The target is a protein adenylyltransferase.

Target sequence: MTERDEVLLVLKREVIGVKDRFGVKRIGLFGSVVRNEANHTSDLDILIEFDPATVSYQKYLDLEKFLQSLFTRPVEIVTTDGVSSYILPAISREVIWI

Starting binder sequence: MIKITKEEEEKTKEIVKEARKLTDFIYELPNPSLEQKKAAVKDLEGAIKDLDEVLEYPNLEPETQIEGIINLAEALRLKKKLEKEIKEAQ

In silico complex, binder last:
């Protein structure tokens, strides 16, 4: 089982709880892990689209802690509205939405 | 319901806007030098501190709150990325 497959299994198991608890509309995986180019030092790149009706500052802080608790490697949260328009098309082509 | 002052509301909107301008500026730097990366980290630390402070305000306008959260997440990501690049260069 690849590192990508292991990460996807964890995220798929947790996705309903993430959406319900943290004001998240969509969650996806992208970056070197998705491309199978990761090593043990690679960050996990997680793409988040927030639900503007339910998100809050405390929920964001709790989301970061929760996602980091799921994995031994650093988790990096990228938001759909915060990522630069220069790199968003590349992310969109490779993201695996959970 | 606790209401923030008009001055606090305007301060919050400005801090949120300036954080986005900062992260956009950093993204546009072509192949930044080690010194530019260190300066960007320092600027990002300031923006993060300001965002953390104003996002604690009660009853922020929802649009202002979500923009602040988005910009905070991006500032944190860029700071971490740059810190890693600085460490690898030394």
């Amino acid at each position: 089982m690849t590192e990508r497959d292991e990460v996807l299994l964890v995220l798929k198991r947790e996705v309903i709880g993430v959406k319900d608890r943290f004001g998240v509309k969509r969650i996806g995986l992208f970056g070197s892990v998705v491309r199978n180019e990761a090593n043990h030092t690679s960050d996990l790149d997680i793409l988040i689209e927030f639900d503007p009706a339910t998100v809050s500052y405390q929920k964001y802080l709790d989301l970061e802690k929760f996602l980091q608790s799921l994995f031994t490697r650093p988790v990096e949260i990228v938001t759909t509205d915060g990522v630069s328009s220069y790199i968003l098309p590349a992310i969109s082509r490779e993201v695996i939405w959970i | 319901m606790i209401k923030i002052t008009k001055e606090e509301e305007e301060k919050t909107k400005e801090i949120v806007k300036e954080a986005r301008k900062l992260t956009d500026f950093i993204y546009e730097l072509p192949n930044p030098s080690l010194e530019q990366k260190k300066a960007a980290v320092k600027d990002l630390e300031g923006a993060i501190k300001d965002l953390d402070e104003v996002l604690e305000y009660p009853n922020l306008e929802p649009e202002t709150q979500i923009e602040g959260i988005i910009n905070l997440a991006e500032a944190l990501r860029l700071k971490k990325k740059l810190e890693k690049e600085i460490k690898e260069a030394q």

All structures and effects on binding described here are computed rather than measured, and rest on how a structure prediction model judges the interface.

## Round 1: Position 62

The starting design serves as the first reference, and the swap is P to E at position 62, in binder helix 3, where the proline makes no stable contact with the target. Predicted binding is reduced. The variant cannot be placed on the target with confidence. Contacts do not explain this, although the proline may help to shape the start of the helix.

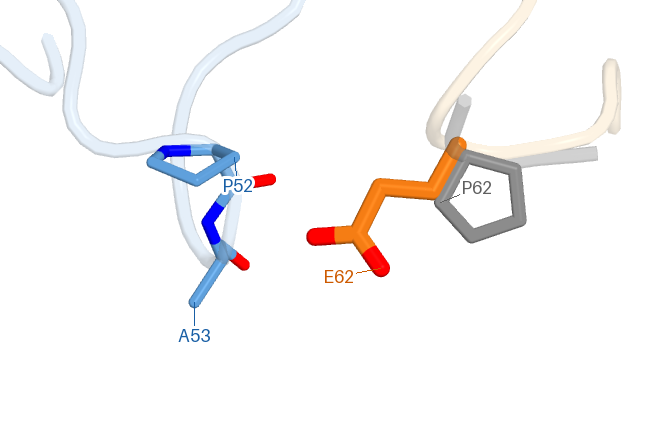
P to E at position 62 near target P52 and A53, with the old side chain in gray, the new one in orange and target residues in blue. In every panel, a dashed line is a polar contact in that particular model; the text counts only contacts that most of the models share.

## Round 2: Position 77

Binder R77, in helix 3, lies against target E76 and V78 and forms a salt bridge with the glutamate. Swapping R to L at position 77 reduces predicted binding. No reliable binding arrangement emerges, perhaps because leucine lacks both the reach of arginine and its broad, charged guanidinium group.

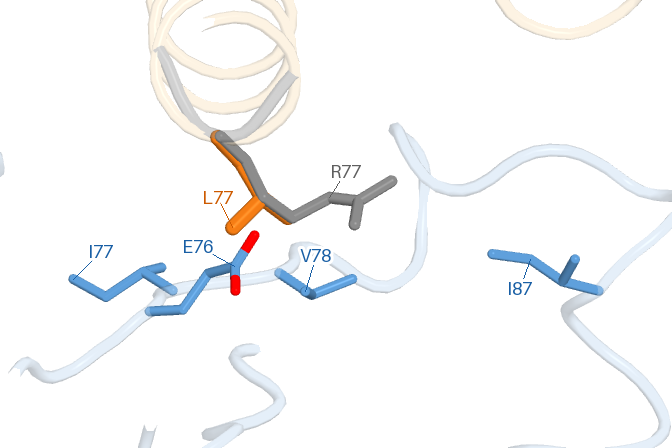
R to L at position 77, overlaid on the reference pose, with target E76, I77, V78 and I87.

## Round 3: Position 52

In helix 2, D to T at position 52 replaces an aspartate that hydrogen-bonds to target Y57. Predicted binding is essentially unchanged, and the swap is not kept. Threonine only grazes the tyrosine, and binder L72 loses contact with target Y60, which suggests that neither interaction is essential.

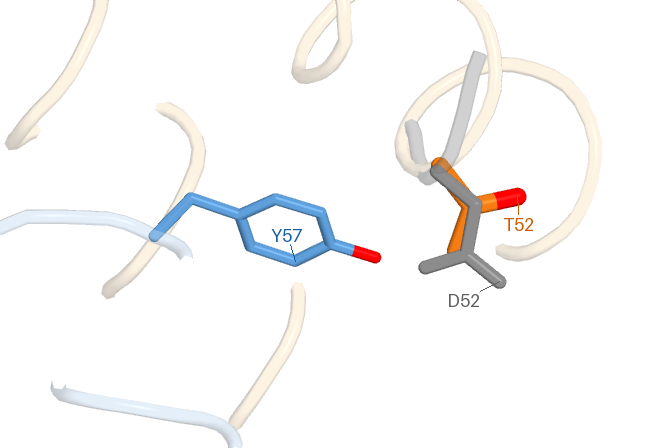
D to T at position 52, beside target Y57.

## Round 4: Position 77

The swap R to I at position 77 puts a branched hydrocarbon in place of the arginine that contacts target E76 and V78. The result is reduced predicted binding, with an uncertain placement of the binder. Isoleucine might seem a reasonable partner for a valine, but hydrophobic character alone apparently cannot substitute for arginine here.

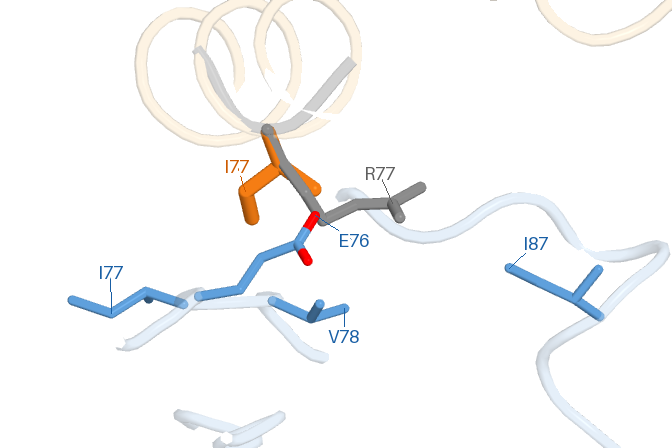
R to I at position 77, superimposed on the reference pose, with target E76, I77, V78 and I87.

## Round 5: Position 74

Binder E74, in helix 3, lightly brushes the target loop at G82 and V83. With E to S at position 74, predicted binding is reduced, and the complex is no longer well defined. So faint a contact hardly accounts for this; serine's lower preference for helices may contribute.

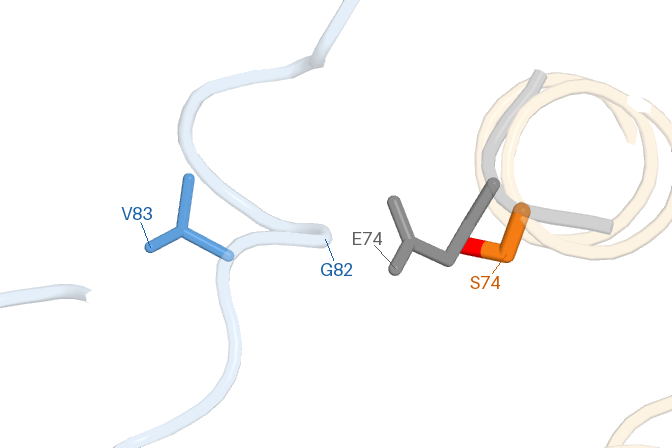
E to S at position 74, next to target G82 and V83.

## Round 6: Position 52

This round swaps D to P at position 52, the binder's hydrogen-bonding partner for target Y57. Predicted binding is reduced, and the model finds no convincing fit. Since threonine is tolerated without that bond, the likelier cause is proline itself, which lacks a backbone amide hydrogen and may distort helix 2.

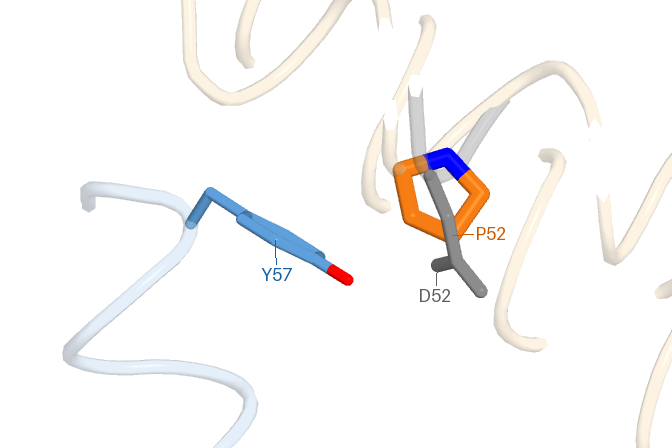
D to P at position 52, with target Y57.

## Round 7: Position 65

Early in helix 3, binder Q65 rests against target S56. Changing Q to L at position 65 reduces predicted binding and leaves the binder's placement in doubt. Leucine is similar in size, but its side chain cannot form hydrogen bonds, so this site plausibly prefers a polar group.

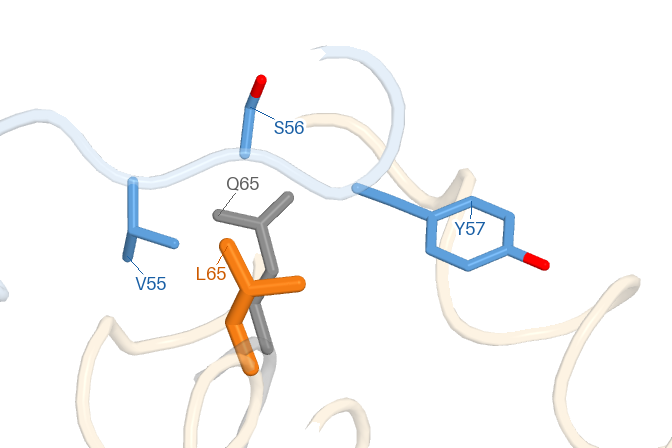
Q to L at position 65, near target V55, S56 and Y57.

## Round 8: Position 77

The swap R to E at position 77 reverses the charge of the side chain that touches target V78 and pairs with target E76. Predicted binding is reduced, so the starting design remains the reference. There is no trustworthy complex to inspect, but repulsion from the target glutamate could add to the cost of losing arginine.

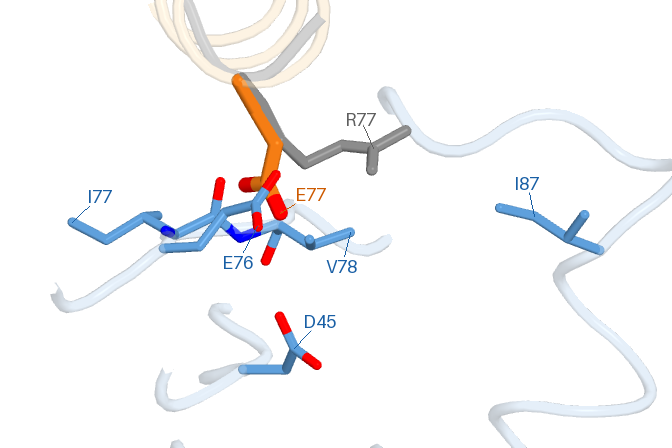
R to E at position 77, overlaid on the reference pose, with target D45, E76 and V78 among the residues drawn.

## Round 9: Position 76

Binder L76, in helix 3, makes only marginal contact with target Y60. On swapping L to K at position 76, predicted binding is greatly improved, and the variant becomes the reference. The lysine forms a salt bridge with E64 on the target helix, probably turning an underused hydrophobic position into a useful charge pair. Binder R77 loses its salt bridge to target E76, a loss the design appears able to afford.

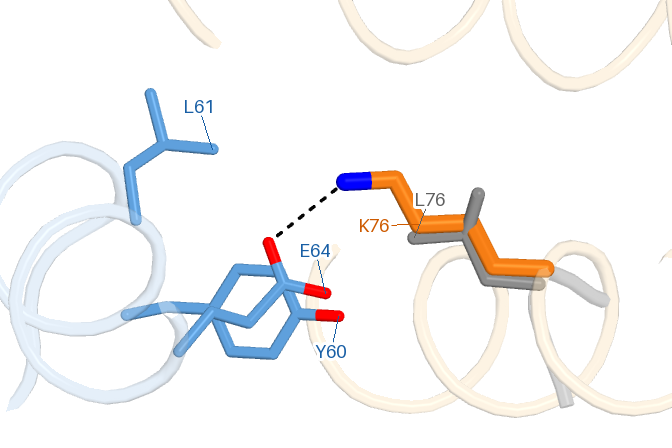
L to K at position 76, with target Y60, L61 and E64.

## Round 10: Position 52

In the new reference, binder D52 still hydrogen-bonds to target Y57. The swap D to Q at position 52 leaves predicted binding about the same and is set aside. Glutamine scarcely meets the tyrosine, and binder L72 loses contact with target Y60. As with threonine, the hydrogen bond seems dispensable.

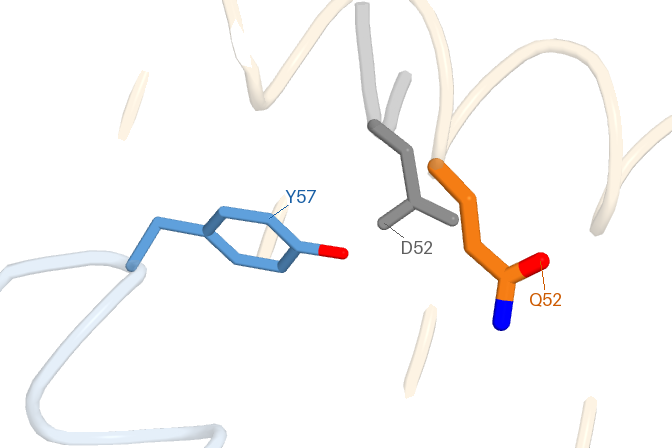
D to Q at position 52, beside target Y57.

## Round 11: Position 80

Farther along helix 3, K to R at position 80 replaces a lysine that only just reaches target E76. Predicted binding is improved, and the arginine joins binder K76 in the reference. It forms a salt bridge with target E76, the former partner of binder R77. Because the charge is unchanged, the gain probably reflects arginine's longer reach and its good geometric match to a carboxylate.

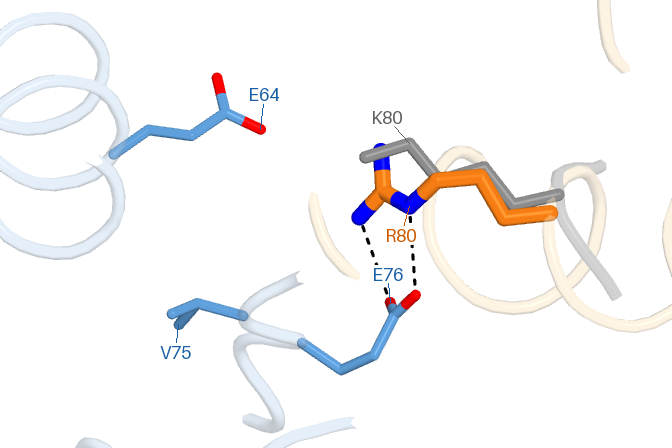
K to R at position 80, with target E64, V75 and E76.

## Round 12: Position 77

Binder R77 now lies against target V78 without a salt bridge. The swap R to K at position 77 preserves its charge. Predicted binding is sharply reduced, and arginine stays. Lysine still touches target V78, but binder Y27 loses contact with target S84. The local contacts explain little; taken with leucine, isoleucine and glutamate, the result suggests that arginine's particular shape matters beyond its charge.

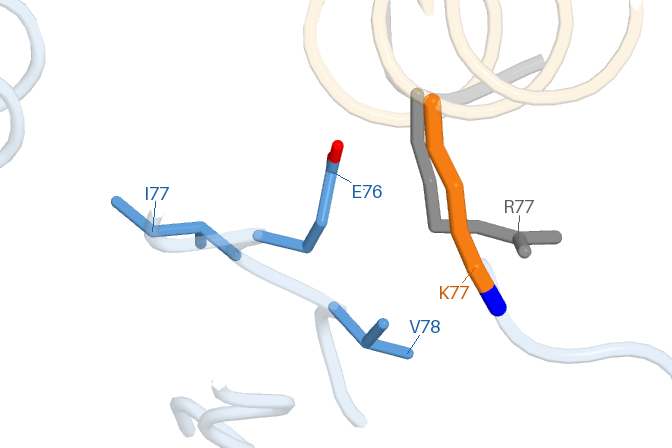
R to K at position 77, near target E76, I77 and V78.

## Round 13: Position 70

In helix 3, binder I70 sits against target D81. After a swap of I to K at position 70, predicted binding shows no real change, and the reference stands. Lysine contacts target D81 and G82, forming a salt bridge with the aspartate. Binder R20 also gains a hydrogen bond to the target G82 backbone, and binder R77 pairs with target D45. The cost of stripping water from these charged groups may offset the added interactions.

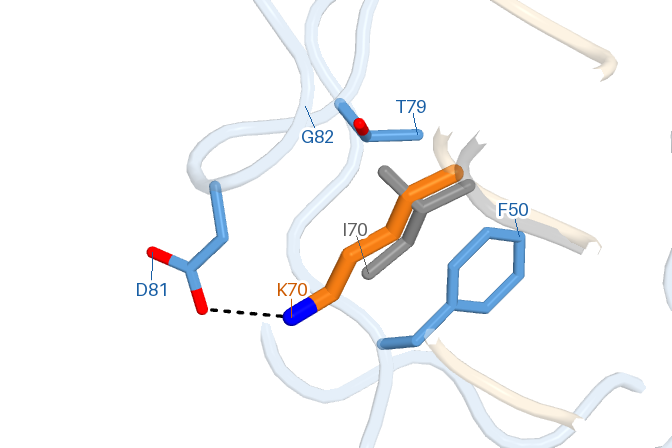
I to K at position 70, with target F50, T79, D81 and G82.

## Round 14: Position 66

The swap I to Y at position 66 enlarges a helix 3 side chain that touches the target loop residues P52 and V55. A large improvement in predicted binding follows, and the tyrosine is carried forward. It keeps both contacts and extends to target D81, with which it forms a hydrogen bond. Elsewhere, binder R20 bonds to the target G82 backbone, and binder I69 trades contact with target F50 for V55. Tyrosine probably suits this site because its ring covers a nonpolar patch while its hydroxyl reaches the acidic edge.

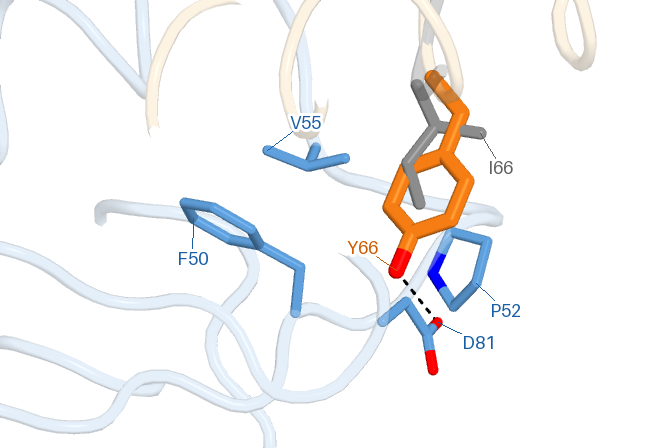
I to Y at position 66, among target F50, P52, V55 and D81.

## Round 15: Position 65

In this reference, binder Q65 touches target S56 and also hydrogen-bonds to the backbone of target Y57. Predicted binding holds steady with Q to H at position 65, so glutamine is retained. Histidine reproduces both interactions, although binder I69 loses contact with target V55. The contrast with leucine supports a preference for side chains that can form hydrogen bonds.

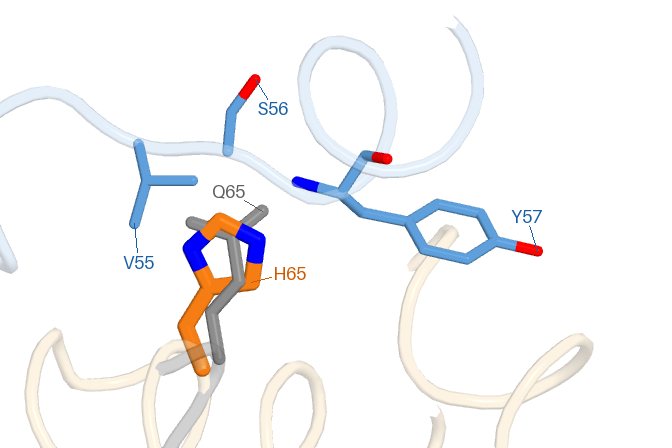
Q to H at position 65, beside target V55, S56 and Y57.

## Round 16: Position 27

In helix 1, Y to H at position 27 substitutes a smaller ring for the one resting on target S84. Predicted binding is effectively unchanged, and the swap is not adopted. Histidine maintains the contact, suggesting that either ring suffices. The hydrogen bond from binder R20 to target G82 disappears at no evident cost.

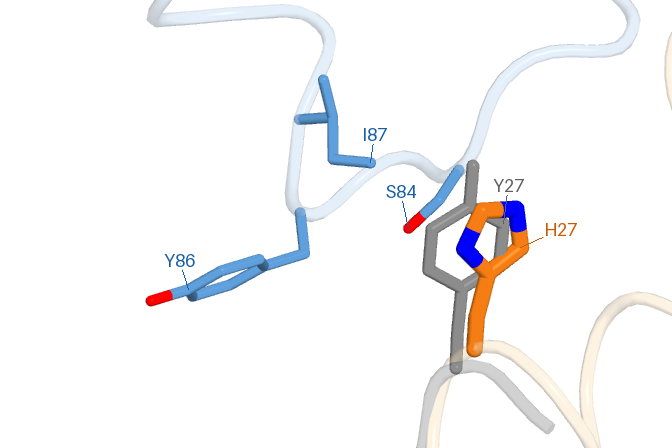
Y to H at position 27, with target S84, Y86 and I87.

## Round 17: Position 66

Binder Y66 spans target P52, V55 and D81, hydrogen-bonding to the last. Swapping Y to L at position 66 reduces predicted binding, so tyrosine remains. Of those partners, leucine keeps only P52. Target G82 also loses its hydrogen bond with binder R20 and its contact with binder I70, while binder I69 regains target F50. Like isoleucine, leucine presumably lacks the length and polar tip to link the two target loops.

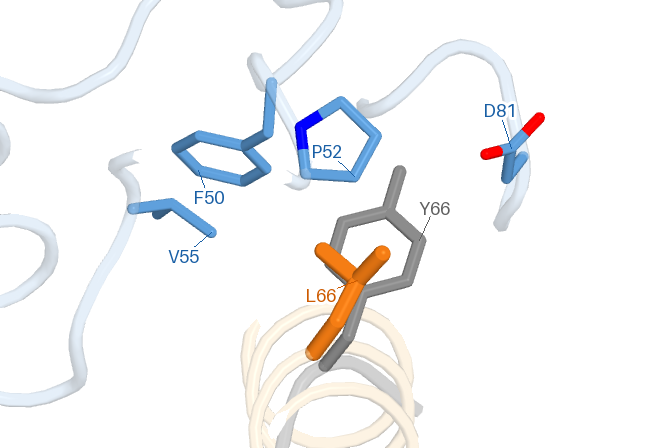
Y to L at position 66, among target F50, P52, V55 and D81.

## Round 18: Position 20

From helix 1, binder R20 touches target G82 and hydrogen-bonds to its backbone. The swap R to K at position 20 makes little difference to predicted binding, and the reference is kept. Lysine has no persistent target contact, while binder Y66 gains one with target F50. The arginine's bond therefore appears peripheral.

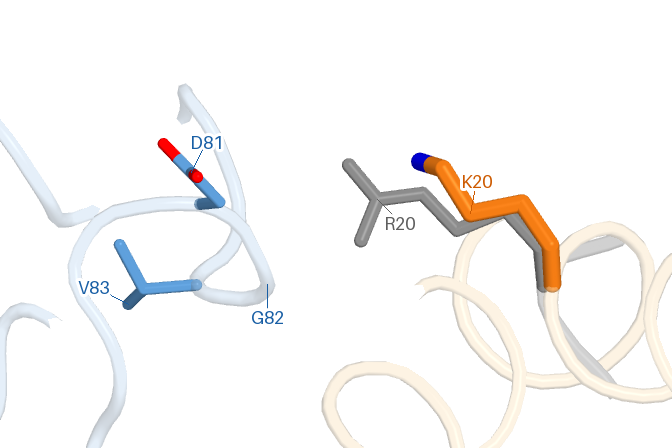
R to K at position 20, near target D81, G82 and V83.

## Round 19: Position 52

The swap D to E at position 52 lengthens the acidic side chain that hydrogen-bonds to target Y57. Predicted binding is about the same, and aspartate stays. Glutamate makes only glancing contact with that tyrosine, and binder Y66 picks up target F50. Together with threonine, glutamine and proline, this suggests that an intact helix matters more here than a specific bond.

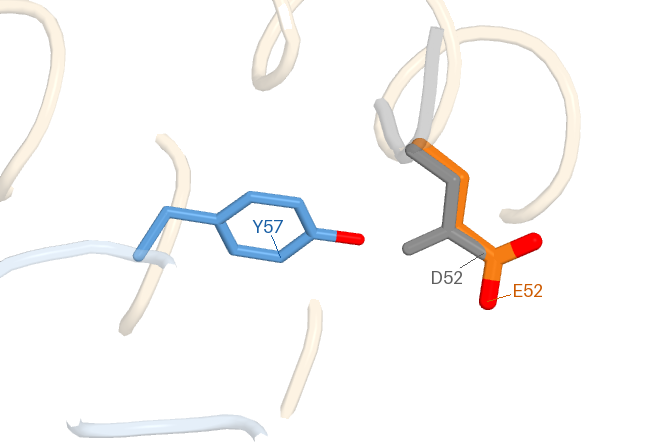
D to E at position 52, next to target Y57.

## What the predictions favor

The best design is the reference established in round 14. It combines L to K at position 76, K to R at position 80 and I to Y at position 66, and its predicted binding is greatly improved over the start, with a confidently modelled interface.

Final binder sequence: MIKITKEEEEKTKEIVKEARKLTDFIYELPNPSLEQKKAAVKDLEGAIKDLDEVLEYPNLEPETQYEGIINLAEAKRLKRKLEKEIKEAQ

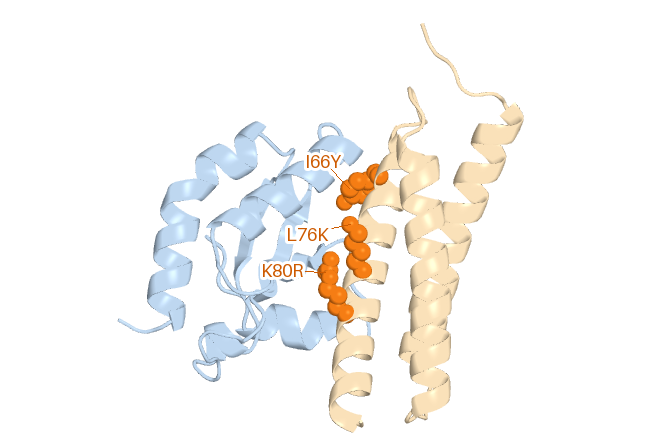
The whole final complex, with the target in pale blue, the binder in pale orange and the side chains that differ from the start as orange spheres.

The predictions favor an interface carried mainly by binder helix 3. At its center, binder I69, L72 and A73, helped by L55 and E56 from helix 2, cover target Y57 and Y60, although no swap tests these positions. On one side, position 66 favors tyrosine over isoleucine or leucine, offering a ring to target P52 and V55 and a hydroxyl to target D81. Neighboring position 65 favors a hydrogen-bonding residue such as glutamine or histidine. On the other side, the predictions favor basic side chains that reach the target's acids: lysine at 76 for target E64 and arginine at 80 for target E76. Binder K84 adds an untested salt bridge to target D43. Position 77, against target V78, favors arginine over every alternative tried, including lysine.

The changes to avoid in the binder are replacing R77, placing proline at 52 or leucine at 65 or 66, and introducing glutamate at 62 or serine at 74, where the original residues seem to matter despite little contact in the starting design. Positions 20, 27 and 70 tolerate the swaps tried, as does 52 apart from proline, but none of these improves predicted binding, even when a new salt bridge forms.